The target is a DUF2007 domain-containing protein from a Bacillota bacterium.

Target sequence: MSMKLLVNCRDDFEAQMLEDVLKSANIPVHRQYRGFGDAAKIYTGLGQDVDLYVREQNLEEARQLLEAFRDGALDHEDQI

Starting antibody Fv, numbered sequentially along each chain: VH: EVQLVESGGGLVKPGGSLKLSCAASGFTFSSAWMSWVRQTPEKRLEWVAMINPGGSVKYYPDSVKGRFTISRDNAKNTLYLQMSSLRSEDTAMYYCARLYNLSGFDYWGQGTLVTVSA VL: DIQMTQSPASQSASLGESVTITCLASQTISNVLAWYQQKPGKSPQLLIYAASKLADGVPSRFSGSGSGTKFSFKISSLQAEDFVSYYCQQSYTSSLTFGGGTKLEIK

Here is the predicted structure of the unmutated complex.
């Protein structure tokens, strides 16, 4: 089973929020940090990029879940 | 329906402490990012704390870091804000709010007033 | 921290007119911006999220646009209940910040 890149997050904050969504759906996720892109470009004040990986069999479900979350379709309230 | 009800506000002297509560109902509290937001007498809105669903990750602005602690009890559907070393500039209406995905707060309580005065 | 500069601080207008309120971010916030309405004595209510998406139940006379650093909020065909306060807010970073607010007053 191979791990596939799901999404690049801009920082730990975005990564944590998306991980919490994935965990609520029982999708295991791995966070992998990228340092600053080129070390010669450090001190620009940019945050640290974070990649989220999932197993290949979960990739499509994870993508659909994140799209629904960003569009506001994951409502925490029952609707009748 | 989603309801957020704050309590615990009051009058306190500078240097004092106060613990706010927010009772949540009408949604799955344990799946939501929750926040405290305050509104000053000058009507400025200021975010003061945020906590993830599991309660393990917390964020604060520098103005309250080290003085305020956000916490939650998912079994009781309750959000808390422990405030200490209170200052006059902490005088505000304190709202409990639910973060809506990555953008904005979709439900707010009615607020609880904290007045810090000598 | 990302400063949100909201203008104008107050605006007068007549029923049926349109108004535009702006927020400028001190650095890019992509589209991670919300607009709130606050009636006197009440808590804020979400109107717009993701810069341009209407929250459920919000009338279509409200709209938002922009990305990056400049954002606009427009109310078309002003109604009496619209003469209240409005705020923008970014949640692009973990240090959330609000604009200073705009009070809309009937002329």
């Amino acid at each position: 089973m191979s791990m596939k890149l799901l999404v690049n997050c801009r920082d730990d904050f975005e990564a944590q929020m998306l991980e919490d969504v994935l965990k609520s759906a029982n999708i295991p996720v791995h966070r992998q940090y990228r340092g600053f892109g080129d070390a010669a470009k450090i001190y620009t004040g940019l945050g640290q990029d974070v990649d989220l990986y999932v197993r290949e069999q979960n990739l499509e479900e994870a993508r659909q879940l994140l799209e629904a979350f960003r569009d506001g379709a994951l409502d925490h309230e029952d609707q009748i | 329906e989603v309801q957020l009800v704050e309590s615990g506000g009051g009058l306190v002297k500078p240097g004092g402490s106060l613990k706010l509560s927010c009772a949540a109902s009408g949604f799955t509290f344990s799946s939501a990012w929750m926040s405290w937001v305050r509104q000053t007498p000058e009507k400025r809105l200021e975010w003061v704390a945020m906590i993830n669903p599991g309660g393990s990750v917390k964020y604060y602005p520098d103005s309250v870091k080290g003085r305020f602690t956000i916490s939650r009890d998912n079994a009781k559907n309750t959000l808390y804000l422990q405030m200490s070393s209170l200052r006059s500039e902490d005088t505000a209406m304190y709202y409990c709010a639910r973060l809506y995905n990555l953008s904005g707060f979709d439900y707010w309580g009615q607020g609880t007033l904290v007045t810090v005065s000598a | 921290d990302i400063q949100m500069t909201q203008s104008p601080a107050s605006q007068s207008a007549s029923l049926g007119e349109s108004v535009t309120i702006t927020c400028l971010a001190s650095q890019t916030i992509s589209n991670v911006l919300a607009w709130y309405q606050q009636k006197p004595g009440k808590s804020p209510q979400l109107l717009i999220y993701a810069a341009s998406k209407l929250a459920d139940g919000v009338p279509s006379r409200f709209s938002g646009s922009g990305s990056g650093t400049k954002f606009s909020f427009k109310i078309s065909s002003l109604q009496a209940e619209d003469f209240v306060s409005y705020y923008c807010q970014q949640s692009y970073t973990s240090s959330l910040t609000f604009g200073g607010g705009t009070k809309l007053e009937i002329k």

All structures and binding outcomes here came from computer predictions of the complex and its interface, not from experiments.

## Candidate 1: VH 52 and VL 94

The first candidate put methionine in place of VH Asn52, a CDR-H2 residue hydrogen-bonded to target Asp20, and arginine in place of VL Ser94, which lay against target Phe13 from CDR-L3.

Computed binding went down sharply, and the starting sequence remained the parent. The antibody could not be placed reliably on the target. Methionine cannot replace the amide's hydrogen bond, and arginine may crowd the phenyl ring, so either could have been responsible.

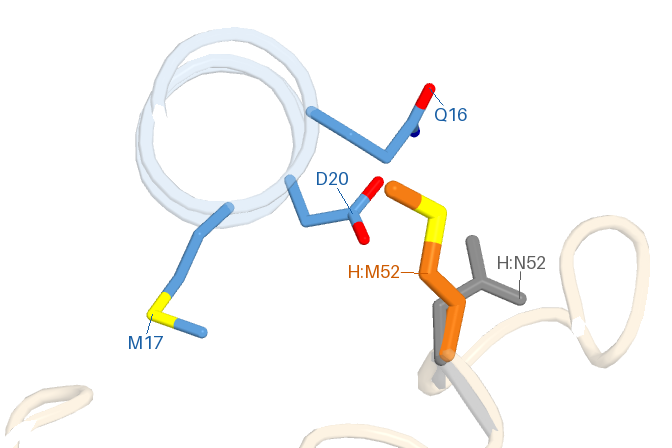
Methionine in place of VH Asn52, overlaid on the earlier pose near target Gln16, Met17 and Asp20, with the old side chain gray, the new one orange and target residues blue. Only one of the repeated predictions is pictured each time, with dashes for its possible hydrogen bonds; the text goes by what most predictions agree on, which may be fewer bonds.

## Candidate 2: VH 26 and VL 92

Asparagine went in place of VH Gly26, which grazed target Glu77 from CDR-H1, and isoleucine in place of VL Tyr92. That CDR-L3 tyrosine rested against target Arg10 and hydrogen-bonded to it through its own backbone.

The result was a poorer predicted binder with an uncertain position, and it was dropped. Isoleucine lacks the flat aromatic face that suits arginine, though losing a flexible glycine may also have mattered.

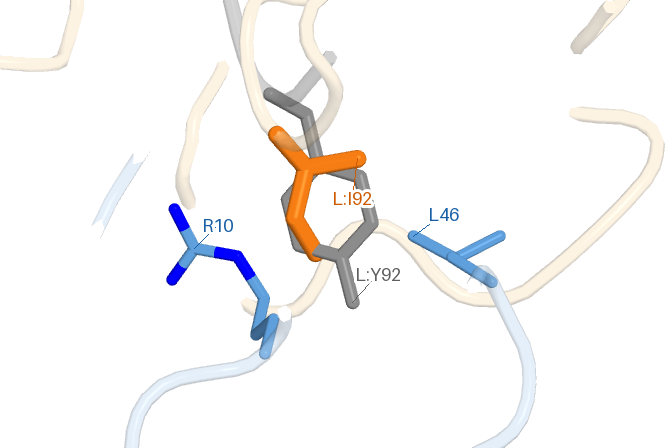
Isoleucine in place of VL Tyr92, with target Arg10 and Leu46.

## Candidate 3: VH 99 and 101

Both substitutions were in CDR-H3: phenylalanine in place of VH Leu99, which contacted target Met17, and glycine in place of VH Asn101, which leaned on target Phe69 and hydrogen-bonded to its backbone.

Predicted binding was stronger, and this became the parent sequence. VH Phe99 kept the methionine contact, while VH Gly101 only skimmed target Met17 and Phe69. The pose shifted, bringing VH Leu102 against target Arg70 and VL Tyr49 against target Asp71. Aromatic rings pair well with methionine, and glycine may have let the loop settle, but their effects could not be separated.

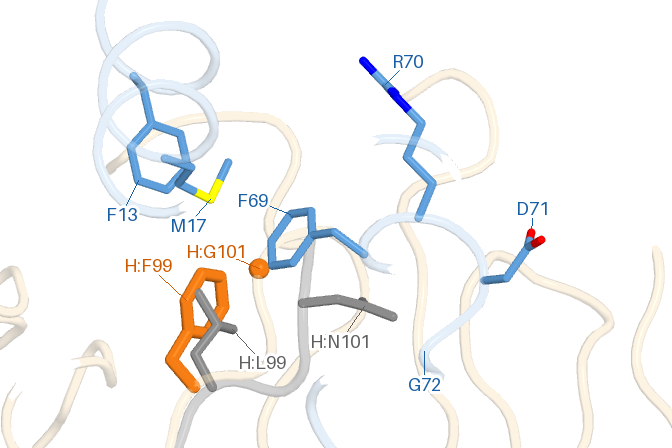
Phenylalanine in place of VH Leu99 and glycine in place of VH Asn101, with target residues including Phe13, Met17 and Phe69.

## Candidate 4: VL 92 and 96

In CDR-L3, histidine was tried in place of VL Tyr92, the partner of target Arg10, along with phenylalanine in place of VL Leu96, which brushed target Phe13.

The pair was predicted to be very harmful and was not kept. No dependable binding arrangement emerged. The smaller, more polar histidine may have covered the arginine poorly, or the added phenyl ring may have been too bulky.

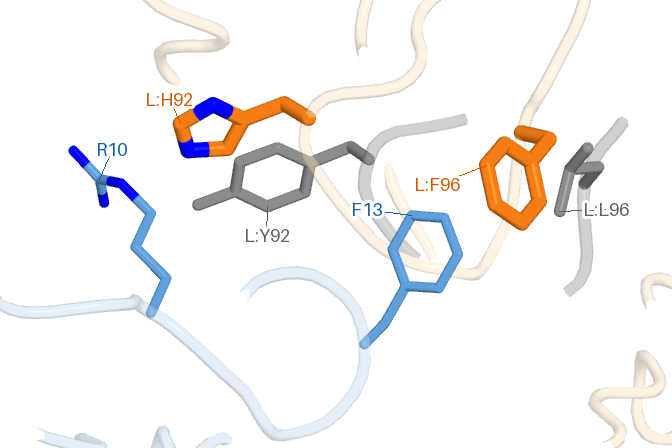
Histidine in place of VL Tyr92 and phenylalanine in place of VL Leu96, with target Arg10 and Phe13.

## Candidate 5: VH 26 and 59

This candidate had methionine in place of VH Gly26, now without a consistent target contact, and phenylalanine in place of VH Tyr59, which met target Phe13 from CDR-H2.

It was far inferior by the score, so the parent sequence stood. Its placement was too uncertain to assign contacts. Phenylalanine removes only a hydroxyl, and the old contacts do not explain so large a loss.

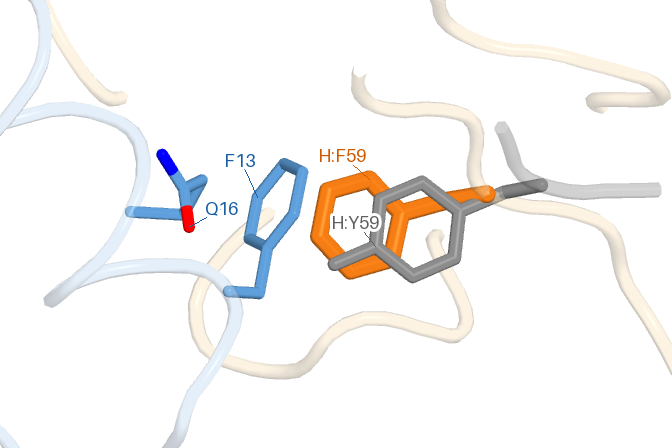
Phenylalanine in place of VH Tyr59, with target Phe13 and Gln16.

## Candidate 6: VH 57 and VL 95

Threonine went in place of VH Val57, a CDR-H2 residue sitting against target Gln16, and leucine in place of VL Ser95, which had no lasting target contact in CDR-L3.

Computed binding went down, and both were discarded. VH Thr57 only grazed the glutamine, and VL Leu95 found no partner. The looser contact may have cost something, but leucine could equally have disturbed its own loop.

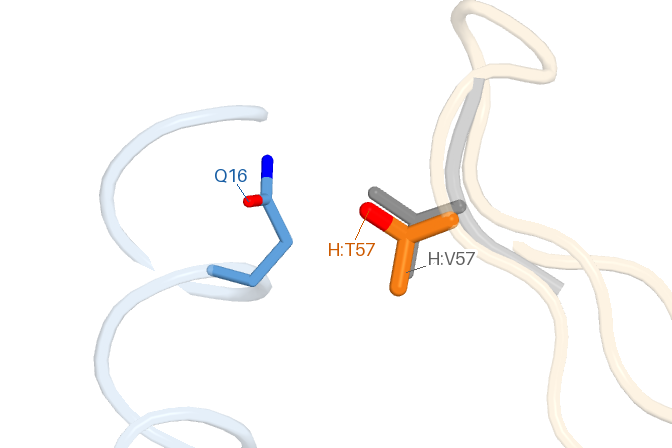
Threonine in place of VH Val57, with target Gln16.

## Candidate 7: VH 101 and 103

Back in CDR-H3, serine went in place of VH Gly101, lightly touching target Met17 and Phe69, and aspartate in place of VH Ser103, which made no regular target contact.

Predicted binding was weaker, leaving the parent unchanged. VH Ser101 pressed against target Phe69, VH Asp103 stayed unpaired, and VH Leu102 traded target Arg70 for Glu14. The loop apparently rearranged unfavorably, and another negative charge may have been unwelcome near this acidic target.

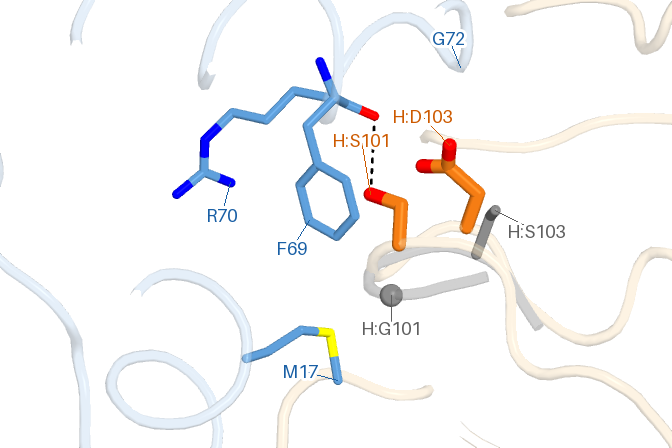
Serine in place of VH Gly101 and aspartate in place of VH Ser103, with target Met17, Phe69, Arg70 and Gly72.

## Candidate 8: VH 52 and 100

Serine in place of VH Asn52, the hydrogen-bond partner of target Asp20, came with leucine in place of VH Tyr100. This CDR-H3 tyrosine lay over target Gly72 and hydrogen-bonded to its backbone.

A much poorer predicted binder resulted, and it was set aside. The prediction gave no trustworthy pose. Serine may be too short to reach the aspartate, although the tyrosine was lost at the same time.

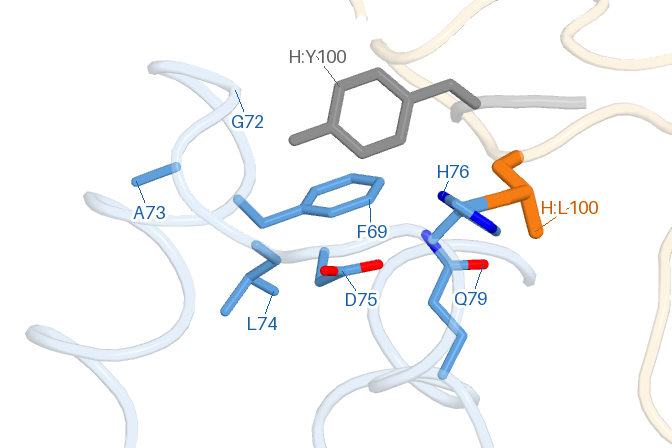
Leucine in place of VH Tyr100, with target residues including Phe69, Gly72 and His76.

## Candidate 9: VH 53

The only substitution was isoleucine in place of VH Pro53, which sat against target Asp20 in CDR-H2.

It was predicted to be helpful and entered the parent sequence. VH Ile53 kept the contact with the aspartate. Unlike proline, isoleucine has a backbone NH that can donate a hydrogen bond, and its side chain may also fit this helix surface better.

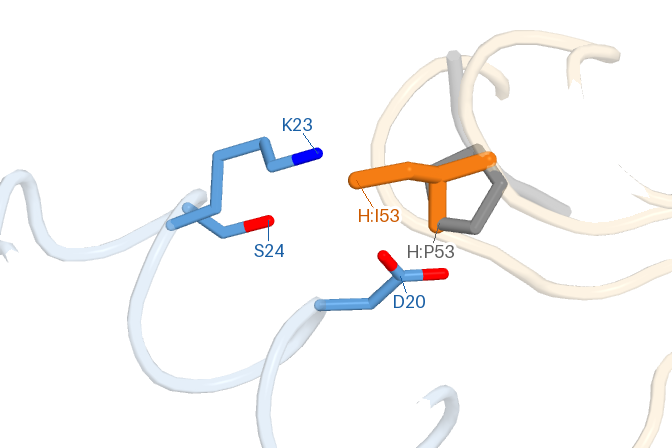
Isoleucine in place of VH Pro53, with target Asp20, Lys23 and Ser24.

## Candidate 10: VH 57 and 100

Threonine again went in place of VH Val57, beside target Gln16, now with glycine in place of VH Tyr100, which covered and hydrogen-bonded to target Gly72.

Computed binding was essentially unchanged, and the parent was retained. VH Thr57 made only slight contact with target Gln16, as did VH Gly100 with target Phe69. The tyrosine's interactions therefore seemed dispensable here, which points some suspicion toward the other substitution in candidate 8, at VH 52.

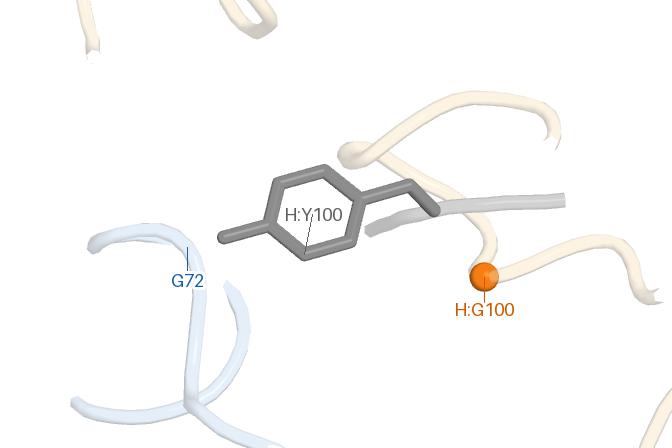
Glycine in place of VH Tyr100, with target Gly72.

## Candidate 11: VH 59 and 101

This candidate combined phenylalanine in place of VH Tyr59, against target Phe13, with glutamine in place of VH Gly101, which skimmed target Met17 and Phe69.

Predicted binding was much weaker, and neither was carried forward. VH Phe59 still met target Phe13. VH Gln101 reached target Gly72, while VL Tyr49 lost its contact with that residue. Glutamine may have displaced the tyrosine, but phenylalanine at VH 59 had now appeared in two large losses and was also suspect.

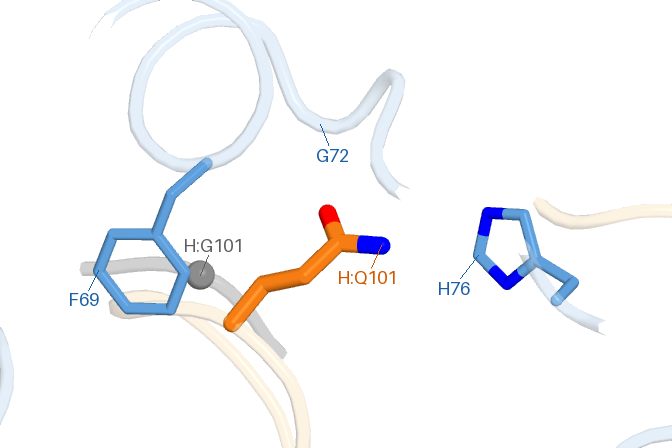
Glutamine in place of VH Gly101, with target Phe69, Gly72 and His76.

## Candidate 12: VH 54 and 102

Aspartate went in place of VH Gly54, a CDR-H2 residue with no stable target contact, and glycine in place of VH Leu102, which lay against target Arg70.

Computed binding went up, making this the new parent sequence. VH Asp54 formed a salt bridge with target Lys23, while VH Gly102 just brushed target Met17 and Phe69. The charge pair is a plausible source of the gain, though a slimmer, more flexible CDR-H3 may have contributed.

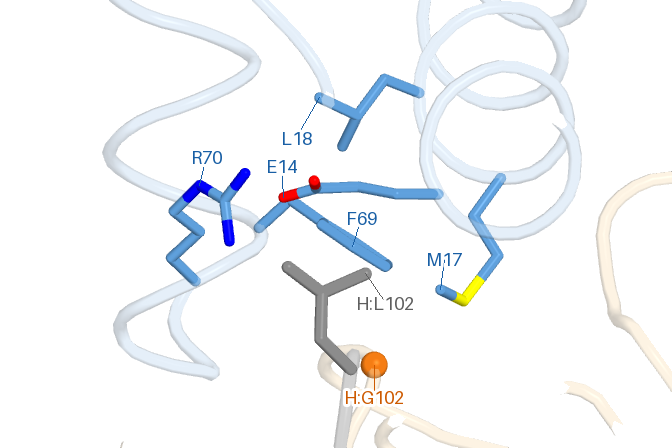
Glycine in place of VH Leu102, with target residues including Met17, Phe69 and Arg70.

## Candidate 13: VH 53 and 100

Proline returned in place of VH Ile53, which in this parent both contacted target Asp20 and hydrogen-bonded to it through the backbone. Valine went in place of VH Tyr100, the partner of target Gly72.

The candidate was inferior by the score and was dropped. VH Pro53 still touched the aspartate but lacked the hydrogen bond, and VH Val100 had no persistent contact. Since glycine had been tolerated at VH 100, the missing backbone donor seemed the likelier cause, though valine could have strained its loop.

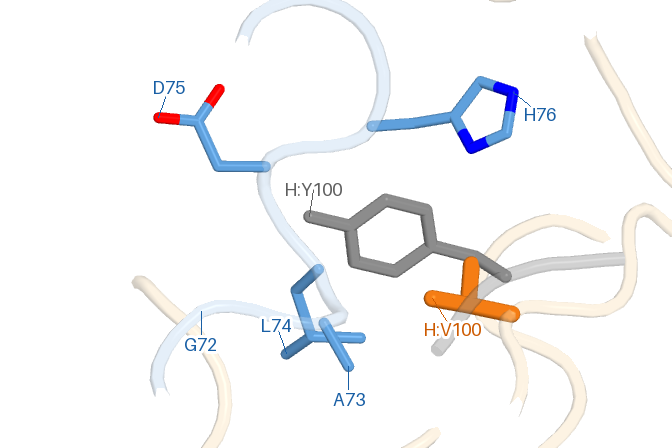
Valine in place of VH Tyr100, with target residues Gly72 through His76.

## Candidate 14: VH 53

Tyrosine alone was tried in place of VH Ile53, with its side-chain contact and backbone hydrogen bond to target Asp20.

This was predicted to be harmful, so isoleucine stayed. VH Tyr53 lay against the aspartate without the hydrogen bond. The salt bridge from VH Asp54 to target Lys23 disappeared, as did the contact between VL Tyr49 and target Gly72. Having a backbone NH was evidently not enough, perhaps because the large ring pushed the loop out of position.

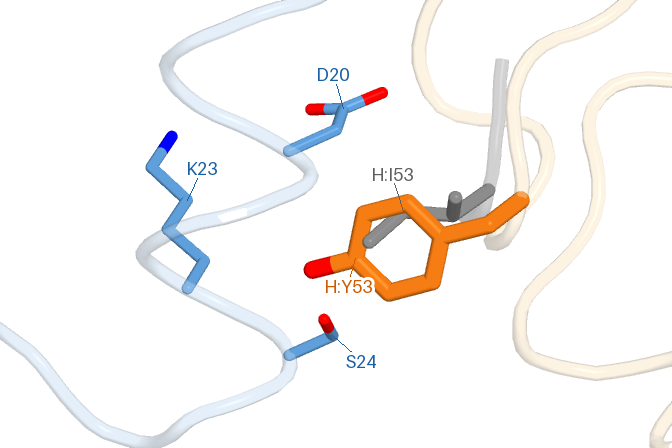
Tyrosine in place of VH Ile53, with target Asp20, Lys23 and Ser24.

## Candidate 15: VH 99 and VL 93

Tryptophan went in place of both VH Phe99, against target Met17, and VL Thr93, a CDR-L3 residue grazing target Arg10 and Phe13.

Predicted binding was weaker, and the parent stood. VH Trp99 kept the methionine contact, VL Trp93 only brushed target Arg10, Asp11 and Phe13, and VL Tyr49 came away from target Gly72. The extra bulk seemed to add little useful contact and may have nudged the interface apart.

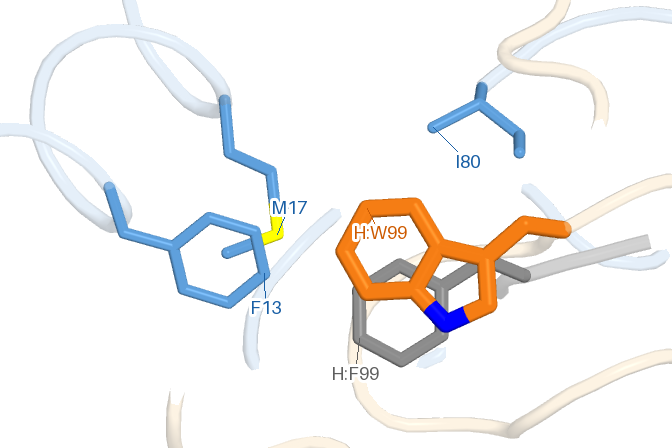
Tryptophan in place of VH Phe99, with target Phe13, Met17 and Ile80.

## Candidate 16: VH 53 and 54

Two starting residues were restored: proline in place of VH Ile53, hydrogen-bonded to target Asp20, and glycine in place of VH Asp54, paired with target Lys23.

Computed binding fell steeply, and the reversions were rejected. VH Pro53 still touched the aspartate, but the hydrogen bond and salt bridge were gone. VH Trp33 also stopped resting against target Asp20. The two CDR-H2 residues together appeared to anchor this part of the helix.

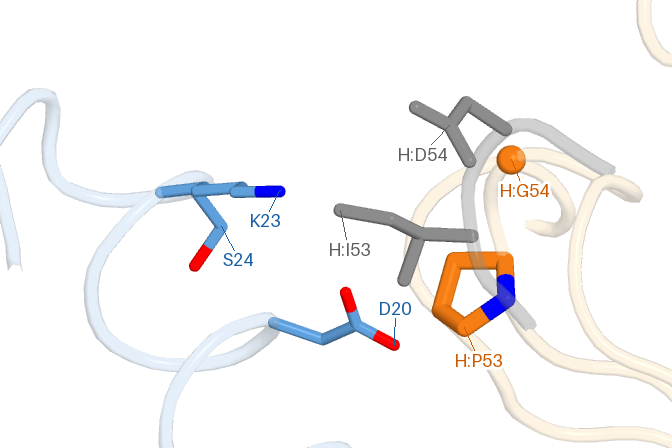
Proline in place of VH Ile53 and glycine in place of VH Asp54, with target Asp20, Lys23 and Ser24.

## Candidate 17: VH 98

Lysine went in place of VH Arg98, which by now formed a salt bridge from the base of CDR-H3 to target Asp75.

The substitution was predicted to be harmless but no real gain, so arginine was kept. Lysine preserved the salt bridge, suggesting that either positive side chain could serve. VH Tyr100 lost its hydrogen bond to target Gly72, and VL Tyr49 lost its contact there, at no apparent cost.

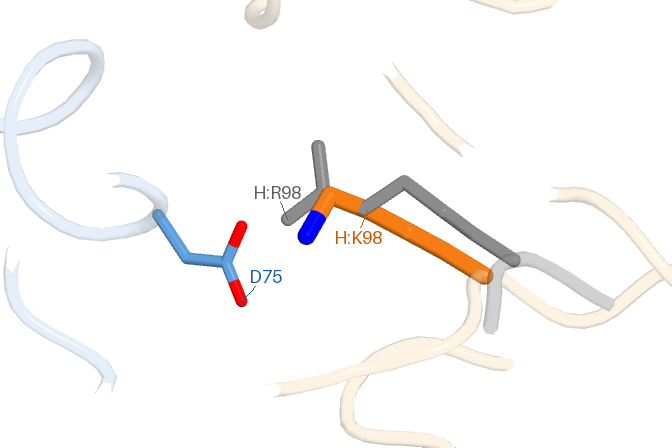
Lysine in place of VH Arg98, with target Asp75.

## Candidate 18: VH 98 and VL 56

Lysine in place of VH Arg98, the partner of target Asp75, was paired with serine in place of VL Asp56, which brushed target His76 from CDR-L2.

Predicted binding stayed about level, and the parent remained. The salt bridge held again, while VL Ser56 made no consistent contact. The light touch on the histidine probably contributed little.

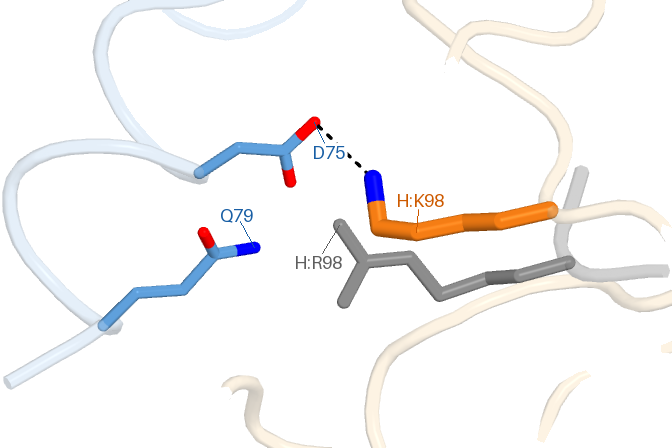
Lysine in place of VH Arg98, with target Asp75 and Gln79.

## The overall best

Candidate 12 was the best design, a far better predicted binder than the start, with a confidently modelled interface. It carried Ile53, Asp54, Phe99, Gly101 and Gly102 in VH, with VL unchanged.

Final sequence: VH: EVQLVESGGGLVKPGGSLKLSCAASGFTFSSAWMSWVRQTPEKRLEWVAMINIDGSVKYYPDSVKGRFTISRDNAKNTLYLQMSSLRSEDTAMYYCARFYGGSGFDYWGQGTLVTVSA VL: DIQMTQSPASQSASLGESVTITCLASQTISNVLAWYQQKPGKSPQLLIYAASKLADGVPSRFSGSGSGTKFSFKISSLQAEDFVSYYCQQSYTSSLTFGGGTKLEIK

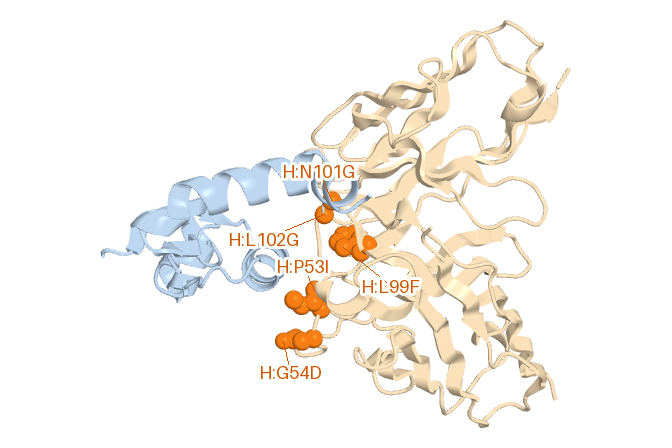
The final complex, with the target pale blue, the binder pale orange and the side chains that differ from the start as orange spheres.

## What the predictions favor

The predictions favor a close grip on the target helix running from Phe13 to Ser24. Its hydrophobic Phe13 and Met17 were covered largely by aromatic residues: VH Trp33 met both, VH Tyr59 met the first with VH Met50 and VL Ser94, and VH Phe99 met the second. Target Asp20 suits hydrogen-bond donors, supplied by VH Trp33, VH Asn52 and the backbone of VH Ile53. Isoleucine there was the only gain isolated to one substitution, beating both proline and tyrosine. Farther along, target Lys23 suits an acidic partner at VH 54, and target Ser24 a small polar one, VH Ser31.

Elsewhere, the favored design offers arginine or lysine at VH 98 to target Asp75, VL Lys53 and Tyr49 to target Asp71, and the ring of VL Tyr92 to target Arg10. Glycines at VH 101 and 102 suit the space beside target Met17 and Phe69, while the hydrogen bond from VH Tyr100 appears optional.

The predictions argue against proline or tyrosine at VH 53. They also counsel caution about replacing VH Asn52, VH Tyr59 or VL Tyr92, or adding bulk at VH 99, VH 101 or in CDR-L3, although each of those changes was tested only alongside another substitution.